# Antibody Fv variants at the E285 interface

## The starting design

The starting design is an antibody Fv modelled against a mostly helical surface of the bacterial protein E285.

Starting Fv: VH: EVQLVQSGAEVKKPGESLKISCKGSGYDFDDYTISWVRQMPGKGLEWMGFISLEISVINYAPSFQGQVTISADKSISTAYLQWSSLKASDTAMYYCARLVFKDPYTRLDSWGQGTLVTVSS VL: DIQMTQSPSSLSASVGDRVTITCRASQSVSSYLAWYQQKPGKAPKLLIYAADNLESGVPSRFSGSGSGTDFTLTISSLQPEDFATYYCQQLRFVPLTFGQGTKVEIK

Target, possibly a single domain of E285: MNGIKALAASLNDLHQQMVLAYTPIVQDIIQSGSQDVQEIEHTLDHLLTCAGHPQGLLLFKSLCRHYYGIDPAAAAQHVHFYREWYEDQESEVRRSG

Folding the sequences together gives this model.
């Protein structure tokens, strides 16, 4: 892990930067037990933009899990948005990779 | 329809200040990122930096760090590029473009029309 | 910083020709690569994103390929409106660097 962290520190990965910015935001929502629906949904919408990155997906799932305890139907809808955003296009990306 | 409309052409002298603008419409401006791109006469495209209103971050390319200021005013959906003291070498076309984050499909999907800045003594 | 090197710097071709432009990154950028077209006096226009995805409204004669460090833009049958300058851009690492451009000219 140290070698990977040192390499990442020498290169400014754009999508890693986005994930790092959202990490404390998501952690604060979950740890505080926030029930602020507007904040939670806004954060989920933004996390969707980096949920193709493995760490971004983990944050998205974590916040969805939190939101499920508040409004299961709304949380399920955000999982559906993820599927539409990434999984409907996955076959084309994988053919190129 | 996503549109980015830039301020008009500028003719300036070395040492003068300048702030040019890029107004976004047709989308939620506060949820996206605006990049600035320089094109010197007869040359290629150079990425200068961006302002991400989405995460409140400003990044500069190293050669532009300290040379320009990128900013925005959310209340009027406008991003800015500014110089405190122009040089003749700042003569160029300046584009703003919307950066769409969608891993792995991130791209500059919408471009402003450009602002020609001419700096001559 | 990631250097993006395009080849050739310019080329001359006839209508109907198959045109291939390459872009090489100094380090792997995975598939975070876009292609843009620019005509004189106009803003760049997105053609291809994520190395091989065609932007909506772009003619199917344009295609992209590659991953890692080596990328190709292909125009299968060059049309009069395709004479322009083409740029690649890597979008993995800040600064989000462009290639130096490839000018496609008549003849």
């Amino acid at each position: 892990m140290n070698g990977i962290k040192a390499l990442a520190a020498s290169l400014n990965d754009l999508h890693q930067q986005m994930v790092l910015a959202y990490t404390p935001i998501v952690q604060d929502i979950i740890q505080s037990g926030s029930q602020d629906v507007q904040e939670i949904e806004h954060t989920l919408d933004h996390l969707l933009t980096c949920a193709g990155h493995p760490q971004g997906l983990l944050l998205f799932k974590s916040l969805c899990r939190h939101y499920y305890g508040i409004d299961p139907a709304a949380a399920a809808q955000h999982v559906h948005f993820y599927r539409e955003w990434y999984e409907d296009q996955e076959s084309e990306v994988r053919r190129s990779g | 329809e996503v549109q980015l409309v830039q301020s008009g052409a500028e003719v300036k002298k070395p040492g003068e200040s300048l702030k040019i603008s890029c107004k976004g419409s047709g989308y939620d401006f506060d949820d996206y990122t605006i990049s600035w791109v320089r094109q010197m006469p007869g040359k290629g495209l150079e990425w200068m930096g961006f302002i991400s209103l989405e995460i409140s971050v400003i990044n500069y390319a190293p050669s532009f760090q300290g040379q320009v200021t990128i900013s925005a005013d959310k209340s009027i959906s406008t991003a800015y590029l500014q110089w405190s003291s122009l040089k003749a070498s700042d003569t160029a076309m300046y584009y703003c473009a919307r950066l769409v984050f969608k891993d792995p499909y991130t791209r500059l999907d919408s471009w402003g029309q450009g602002t020609l800045v001419t700096v001559s003594s | 910083d990631i250097q993006m090197t395009q080849s050739p710097s310019s080329l001359s071709a006839s209508v109907g020709d198959r045109v291939t432009i390459t872009c090489r990154a100094s380090q792997s950028v995975s598939s975070y690569l876009a292609w843009y077209q620019q005509k004189p006096g106009k803003a760049p226009k997105l053609l291809i994103y994520a190395a091989d995805n065609l932007e909506s409204g772009v003619p199917s004669r344009f295609s992209g390929s590659g991953s890692g460090t080596d990328f190709t833009l292909t125009i299968s049958s060059l049309q009069p409106e395709d004479f322009a300058t083409y740029y690649c851009q890597q979008l993995r690492f800040v600064p989000l660097t462009f290639g130096q451009g490839t000018k496609v000219e008549i003849k």

Every structure and binding outcome here is a computer prediction, not a measurement. Binder residues carry H: for the heavy chain or L: for the light chain, and target residues have no prefix. Numbering is sequential along each chain.

Target L14 lies among H:F50, H:F101, L:V94 and L:L96. CDR-H2 covers M18, A21 and Y22, while H:D31 hydrogen-bonds to H46. CDR-H3 reaches H15, T49 and W85. CDR-L3 forms backbone hydrogen bonds with N12 and L14, and a salt bridge with D13. Each variant is compared with the parent sequence, meaning the best design so far.

## The helical face and its surrounding loops

With H:I55E + L:L91G, predicted affinity falls sharply. In the parent sequence, H:I55 rests against M18, A21 and Y22, and L:L91 only grazes L14 and H15. The variant cannot be placed reliably. A carboxylate on that nonpolar patch is a plausible cost, though glycine may also loosen CDR-L3.

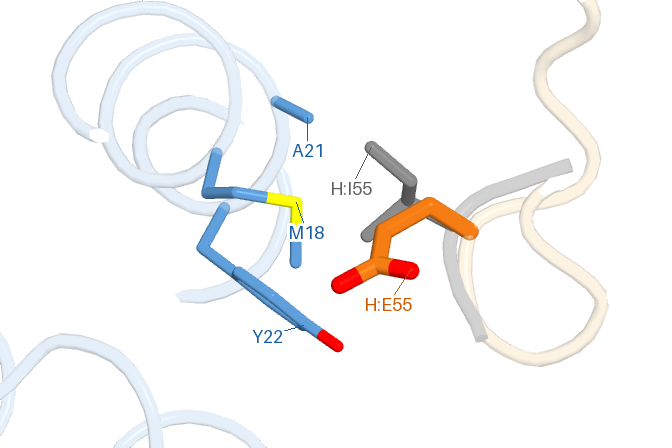
H:I55E is overlaid on the parent pose near M18, A21 and Y22, with the old side chain gray, the new one orange and target residues blue. Dashes in these pictures mark polar contacts in a single prediction; some don't hold up in repeat predictions, and the text doesn't count them.

H:D103V + L:R92G also brings a large fall in predicted affinity. H:D103 normally touches H15 and hydrogen-bonds to the backbones of T49 and H53, while L:R92 pairs with D13 and bonds to the L14 backbone. No dependable structure emerges for the variant. Neither new side chain can make polar contacts, and either could disturb its loop's shape.

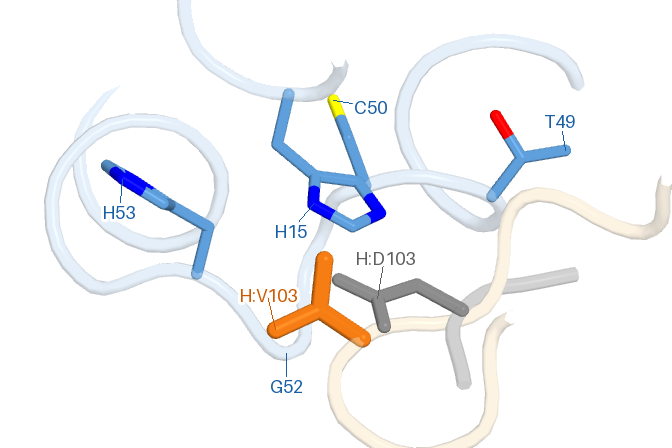
H:D103V is shown with target H15, T49, G52 and H53.

Predicted affinity rises with H:E54Y + L:F93N, which becomes the parent sequence. Where glutamate lay against M18 and H46, H:Y54 contacts Y22, H42 and H46 and hydrogen-bonds to T43. H:D31 also gains contact with H42. L:N93 keeps N12 but leaves D13, and L:V94 loses L14. A ring with a polar tip seems well suited to this aromatic cluster, although the two substitutions' effects are not separated.

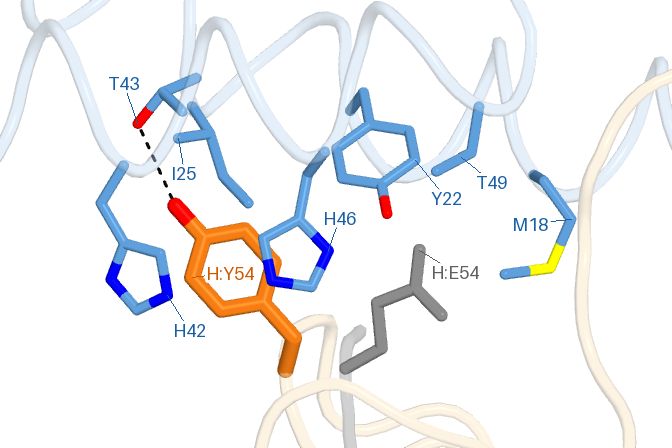
H:E54Y is shown among target M18, Y22, H42, T43 and H46.

For H:N59H + H:Y105S, predicted affinity falls. Histidine replaces the hydrogen bond from H:N59 to Q17 with a glancing contact. H:Y105 only brushes R95, and serine makes no lasting contact. The cost could lie in the fit of histidine or in lost support for CDR-H3; the contacts do not settle it.

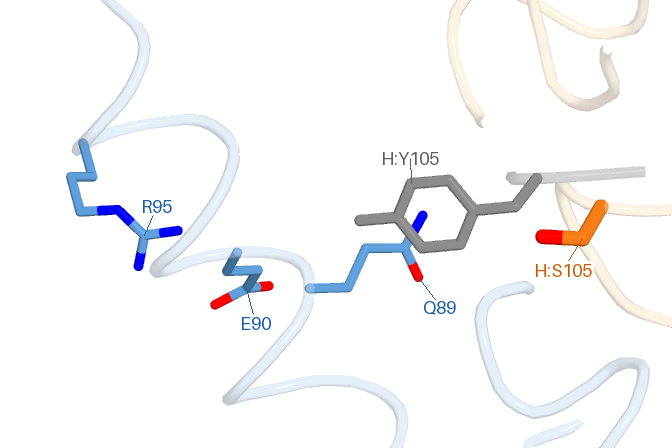
H:Y105S is shown near target Q89, E90 and R95.

H:Y54H + H:I55W lowers predicted affinity. H:H54 stays in the aromatic cluster and hydrogen-bonds to Y22 and H42, but lacks the bond to T43. H:W55 retains M18, A21 and Y22 while missing I25, which isoleucine reaches in the current parent sequence. H:D31 loses its packing against H42. The shorter ring, the bulkier neighbour or both may fit less well despite the new hydrogen bonds.

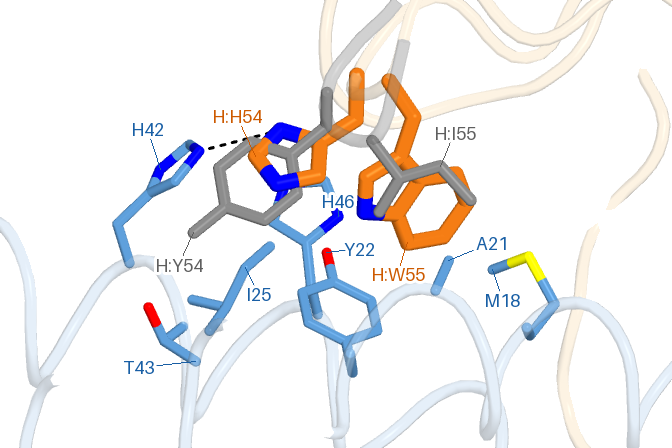
H:Y54H + H:I55W is shown with target M18, A21, Y22, I25, H42, T43 and H46.

Predicted affinity drops steeply with L:Y32T + L:V94H. Beforehand, L:Y32 lies against H15 and the L:V94 backbone bonds to that of N12; afterwards, the binding arrangement is uncertain. Threonine may be too short to reach H15, and histidine may crowd the place where CDR-L3 meets the target backbone.

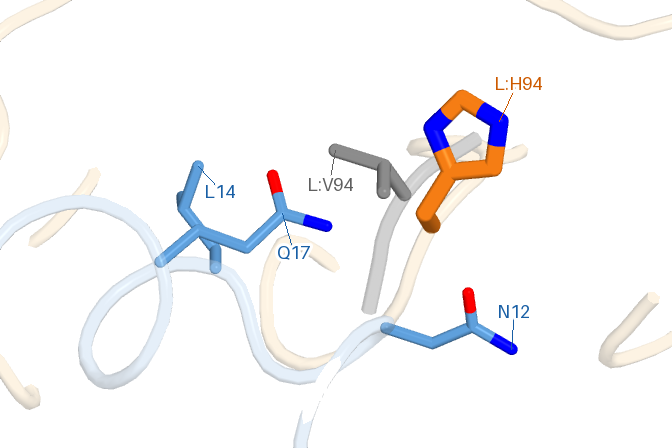
L:V94H is overlaid on the parent pose beside target N12, L14 and Q17.

With H:Y54V + L:N93F, predicted affinity falls. Valine still touches Y22 and H46 but reaches neither H42 nor T43, while the restored L:F93 regains D13. Packing is also lost between H:D31 and H42 and between H:F101 and L14. Like glutamate and histidine, valine lacks the T43 bond, which suggests that tyrosine's reach matters.

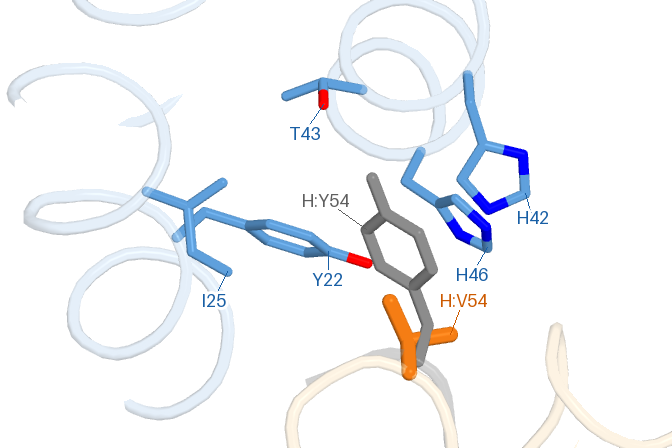
H:Y54V is shown with target Y22, H42, T43 and H46.

## CDR-H3 and its neighbours

H:Y105A + L:Y32V sends predicted affinity far down. It removes one ring that skims R95 and another that contacts H15, and the resulting complex is too uncertain to read. Both variants that replace L:Y32 with a small branched residue fare badly, hinting that this ring is useful, though each carries a second substitution.

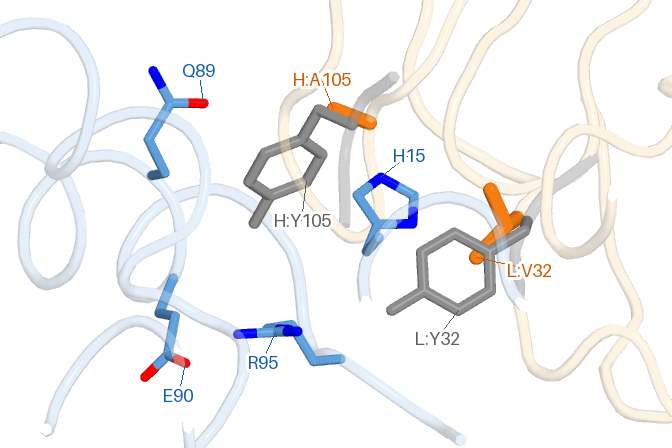
H:Y105A + L:Y32V is overlaid on the parent pose with target H15, Q89, E90 and R95.

A large fall in predicted affinity follows H:D103T + L:V94S. The backbone hydrogen bonds to T49 and N12 both survive, and H:T103 contacts G52 and H53 in place of H15. These modest shifts do not explain so large an effect. Losing the aspartate's charge or the valine's nonpolar bulk may contribute.

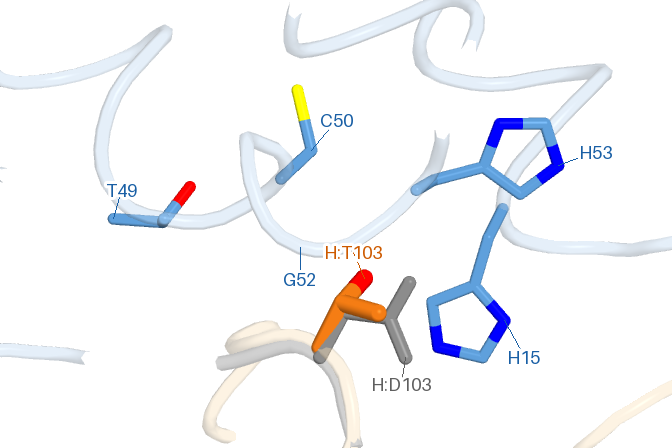
H:D103T is shown beside target H15, T49, G52 and H53.

H:N59L + H:P104Y raises predicted affinity, and both substitutions are carried forward. Proline scarcely reaches R95, whereas H:Y104 lies along S91, R94 and R95 and hydrogen-bonds to S91. H:D103 gains contact with R95 and trades its H15 packing for a backbone hydrogen bond, and H:Y54 settles against T43. Leucine gives up the Q17 hydrogen bond, H:T106 loses its bond to H15, and L:L96 leaves L14. Broader coverage of the target's C-terminal helix plausibly outweighs these losses, since an aromatic ring can lie well against arginine side chains.

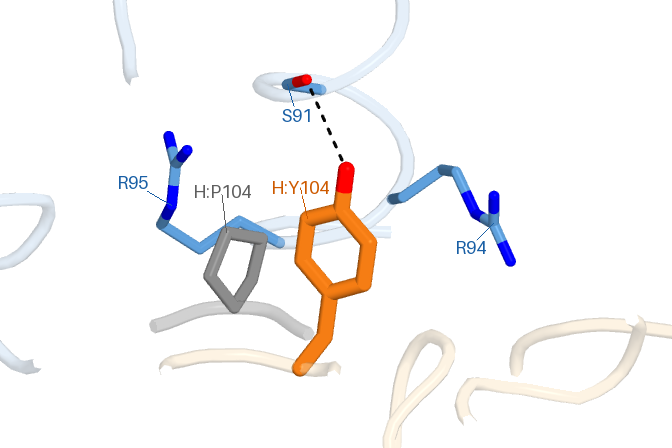
H:P104Y is shown with target S91, R94 and R95.

With H:D31E + H:F101Y, predicted affinity falls a long way. The longer H:E31 keeps hydrogen bonds to H42 and H46 but no longer nestles against them. H:Y101 keeps the phenylalanine's contacts with L14, H15, M18, T49 and C50, and adds a hydrogen bond to H15. Nearby, H:D103 loses its H15 bond and R95 contact, and H:Y104 its S91 bond. The added hydroxyl may compete for H15 and shift the loop, so even conservative substitutions may be costly here.

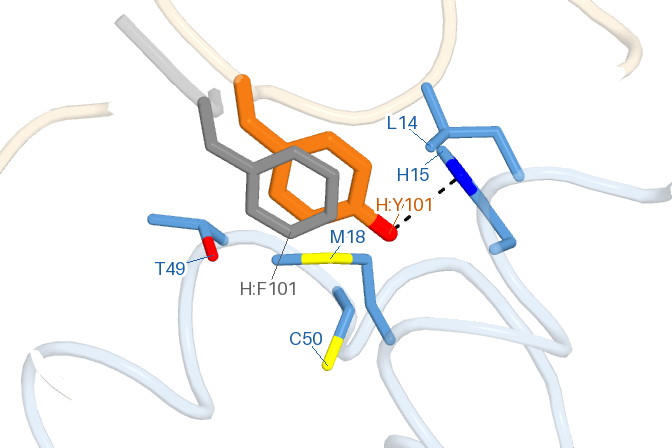
H:F101Y is shown among target L14, H15, M18, T49 and C50.

Predicted affinity rises for H:I55V + H:F101I, the new parent sequence. H:V55 keeps A21, Y22 and I25 but releases M18. H:I101 keeps L14, H15 and M18 but releases T49 and C50. Also gone are the L:R92 salt bridge to D13, the packing of H:Y54 against T43 and the contact of L:S30 with G97. Lost contacts do not explain a gain, though smaller nonpolar side chains might let the loops settle with less strain.

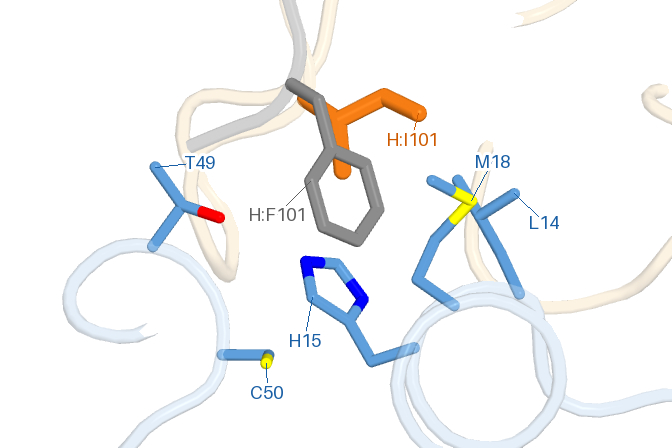
H:F101I is shown among target L14, H15, M18, T49 and C50.

## The C-terminal helix and the nonpolar patch

H:Y104A + L:N53Y makes predicted affinity fall. Alanine gives up the tyrosine's contacts with S91, R94 and R95. L:N53 is only marginally in reach of R94, and its replacement finds no stable partner. H:D103 loses its T49 backbone bond, along with its packing and salt bridge to R95, although L:R92 regains D13. H:Y104 may therefore help position its neighbour as well as cover the helix.

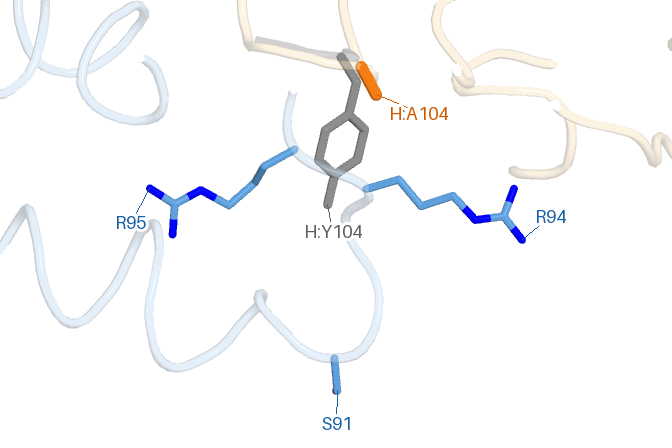
H:Y104A is shown with target S91, R94 and R95.

For H:I101T + L:D52L, the fall in predicted affinity is large. Isoleucine sits against L14, H15 and M18, whereas threonine merely skims L14, H15 and T49. Leucine removes the L:D52 salt bridge to R94 and supplies no steady contact. H:D103 and H:Y104 both lose R95, while H:Y105 gains a hydrogen bond to Q89. Poorer nonpolar packing and lost charge pairing are both likely costs.

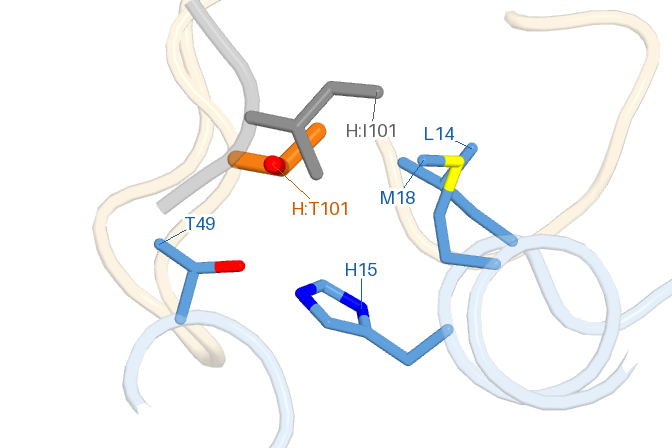
H:I101T is shown with target L14, H15, M18 and T49.

H:V55I + L:N93F leaves predicted affinity about level, and the parent sequence is retained. Isoleucine adds M18 to the valine's contacts, phenylalanine touches D13 as well as N12, and the L:R92 salt bridge returns. Unless their effects cancel, these reversions matter little. That points indirectly to H:E54Y and H:F101I as the more useful members of their earlier pairs.

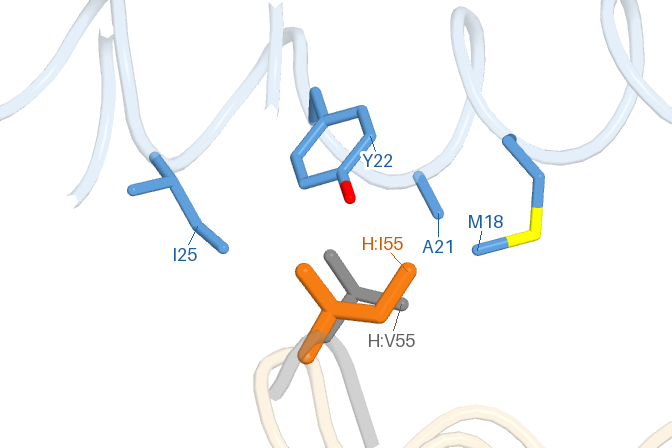
H:V55I is shown beside target M18, A21, Y22 and I25.

## The whole interface

The best design carries H:E54Y + H:I55V + H:N59L + H:F101I + H:P104Y + L:F93N. Its predicted affinity is far above that of the starting design, and its interface is modelled with confidence.

Final Fv: VH: EVQLVQSGAEVKKPGESLKISCKGSGYDFDDYTISWVRQMPGKGLEWMGFISLYVSVILYAPSFQGQVTISADKSISTAYLQWSSLKASDTAMYYCARLVIKDYYTRLDSWGQGTLVTVSS VL: DIQMTQSPSSLSASVGDRVTITCRASQSVSSYLAWYQQKPGKAPKLLIYAADNLESGVPSRFSGSGSGTDFTLTISSLQPEDFATYYCQQLRNVPLTFGQGTKVEIK

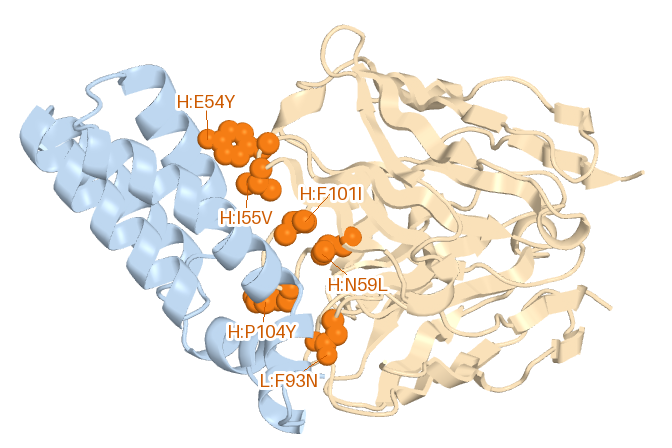
The final complex shows the target in pale blue and the binder in pale orange, with side chains that differ from the start as orange spheres.

The predictions favor moderately sized nonpolar side chains over the target's hydrophobic face: isoleucine at H:101 against L14 and M18, and valine or isoleucine at H:55 against A21, Y22 and I25. Beside them, they favor tyrosine at H:54, which spans Y22, H42 and H46 and bonds to T43, with H:D31 alongside.

At the C-terminal helix, the favored combination is aromatic and acidic, with H:Y104 along the arginines, H:D103 paired with R95 and L:D52 paired with R94. The best design also keeps L:Y32 against H15 and R95, and the backbone bonds from H:D103 to T49, L:R92 to L14 and L:V94 to N12. Position L:93 appears to accept asparagine or phenylalanine, and the D13 salt bridge seems dispensable.

Because substitutions come in pairs, the cautions are inferences. The predictions disfavor charge or great bulk at H:55, hydroxyl-bearing residues at H:101, loss of the acids at H:103 and L:52, and polar replacements for L:V94. They also weigh against smaller side chains in place of the tyrosines at H:54, H:104, H:105 and L:32.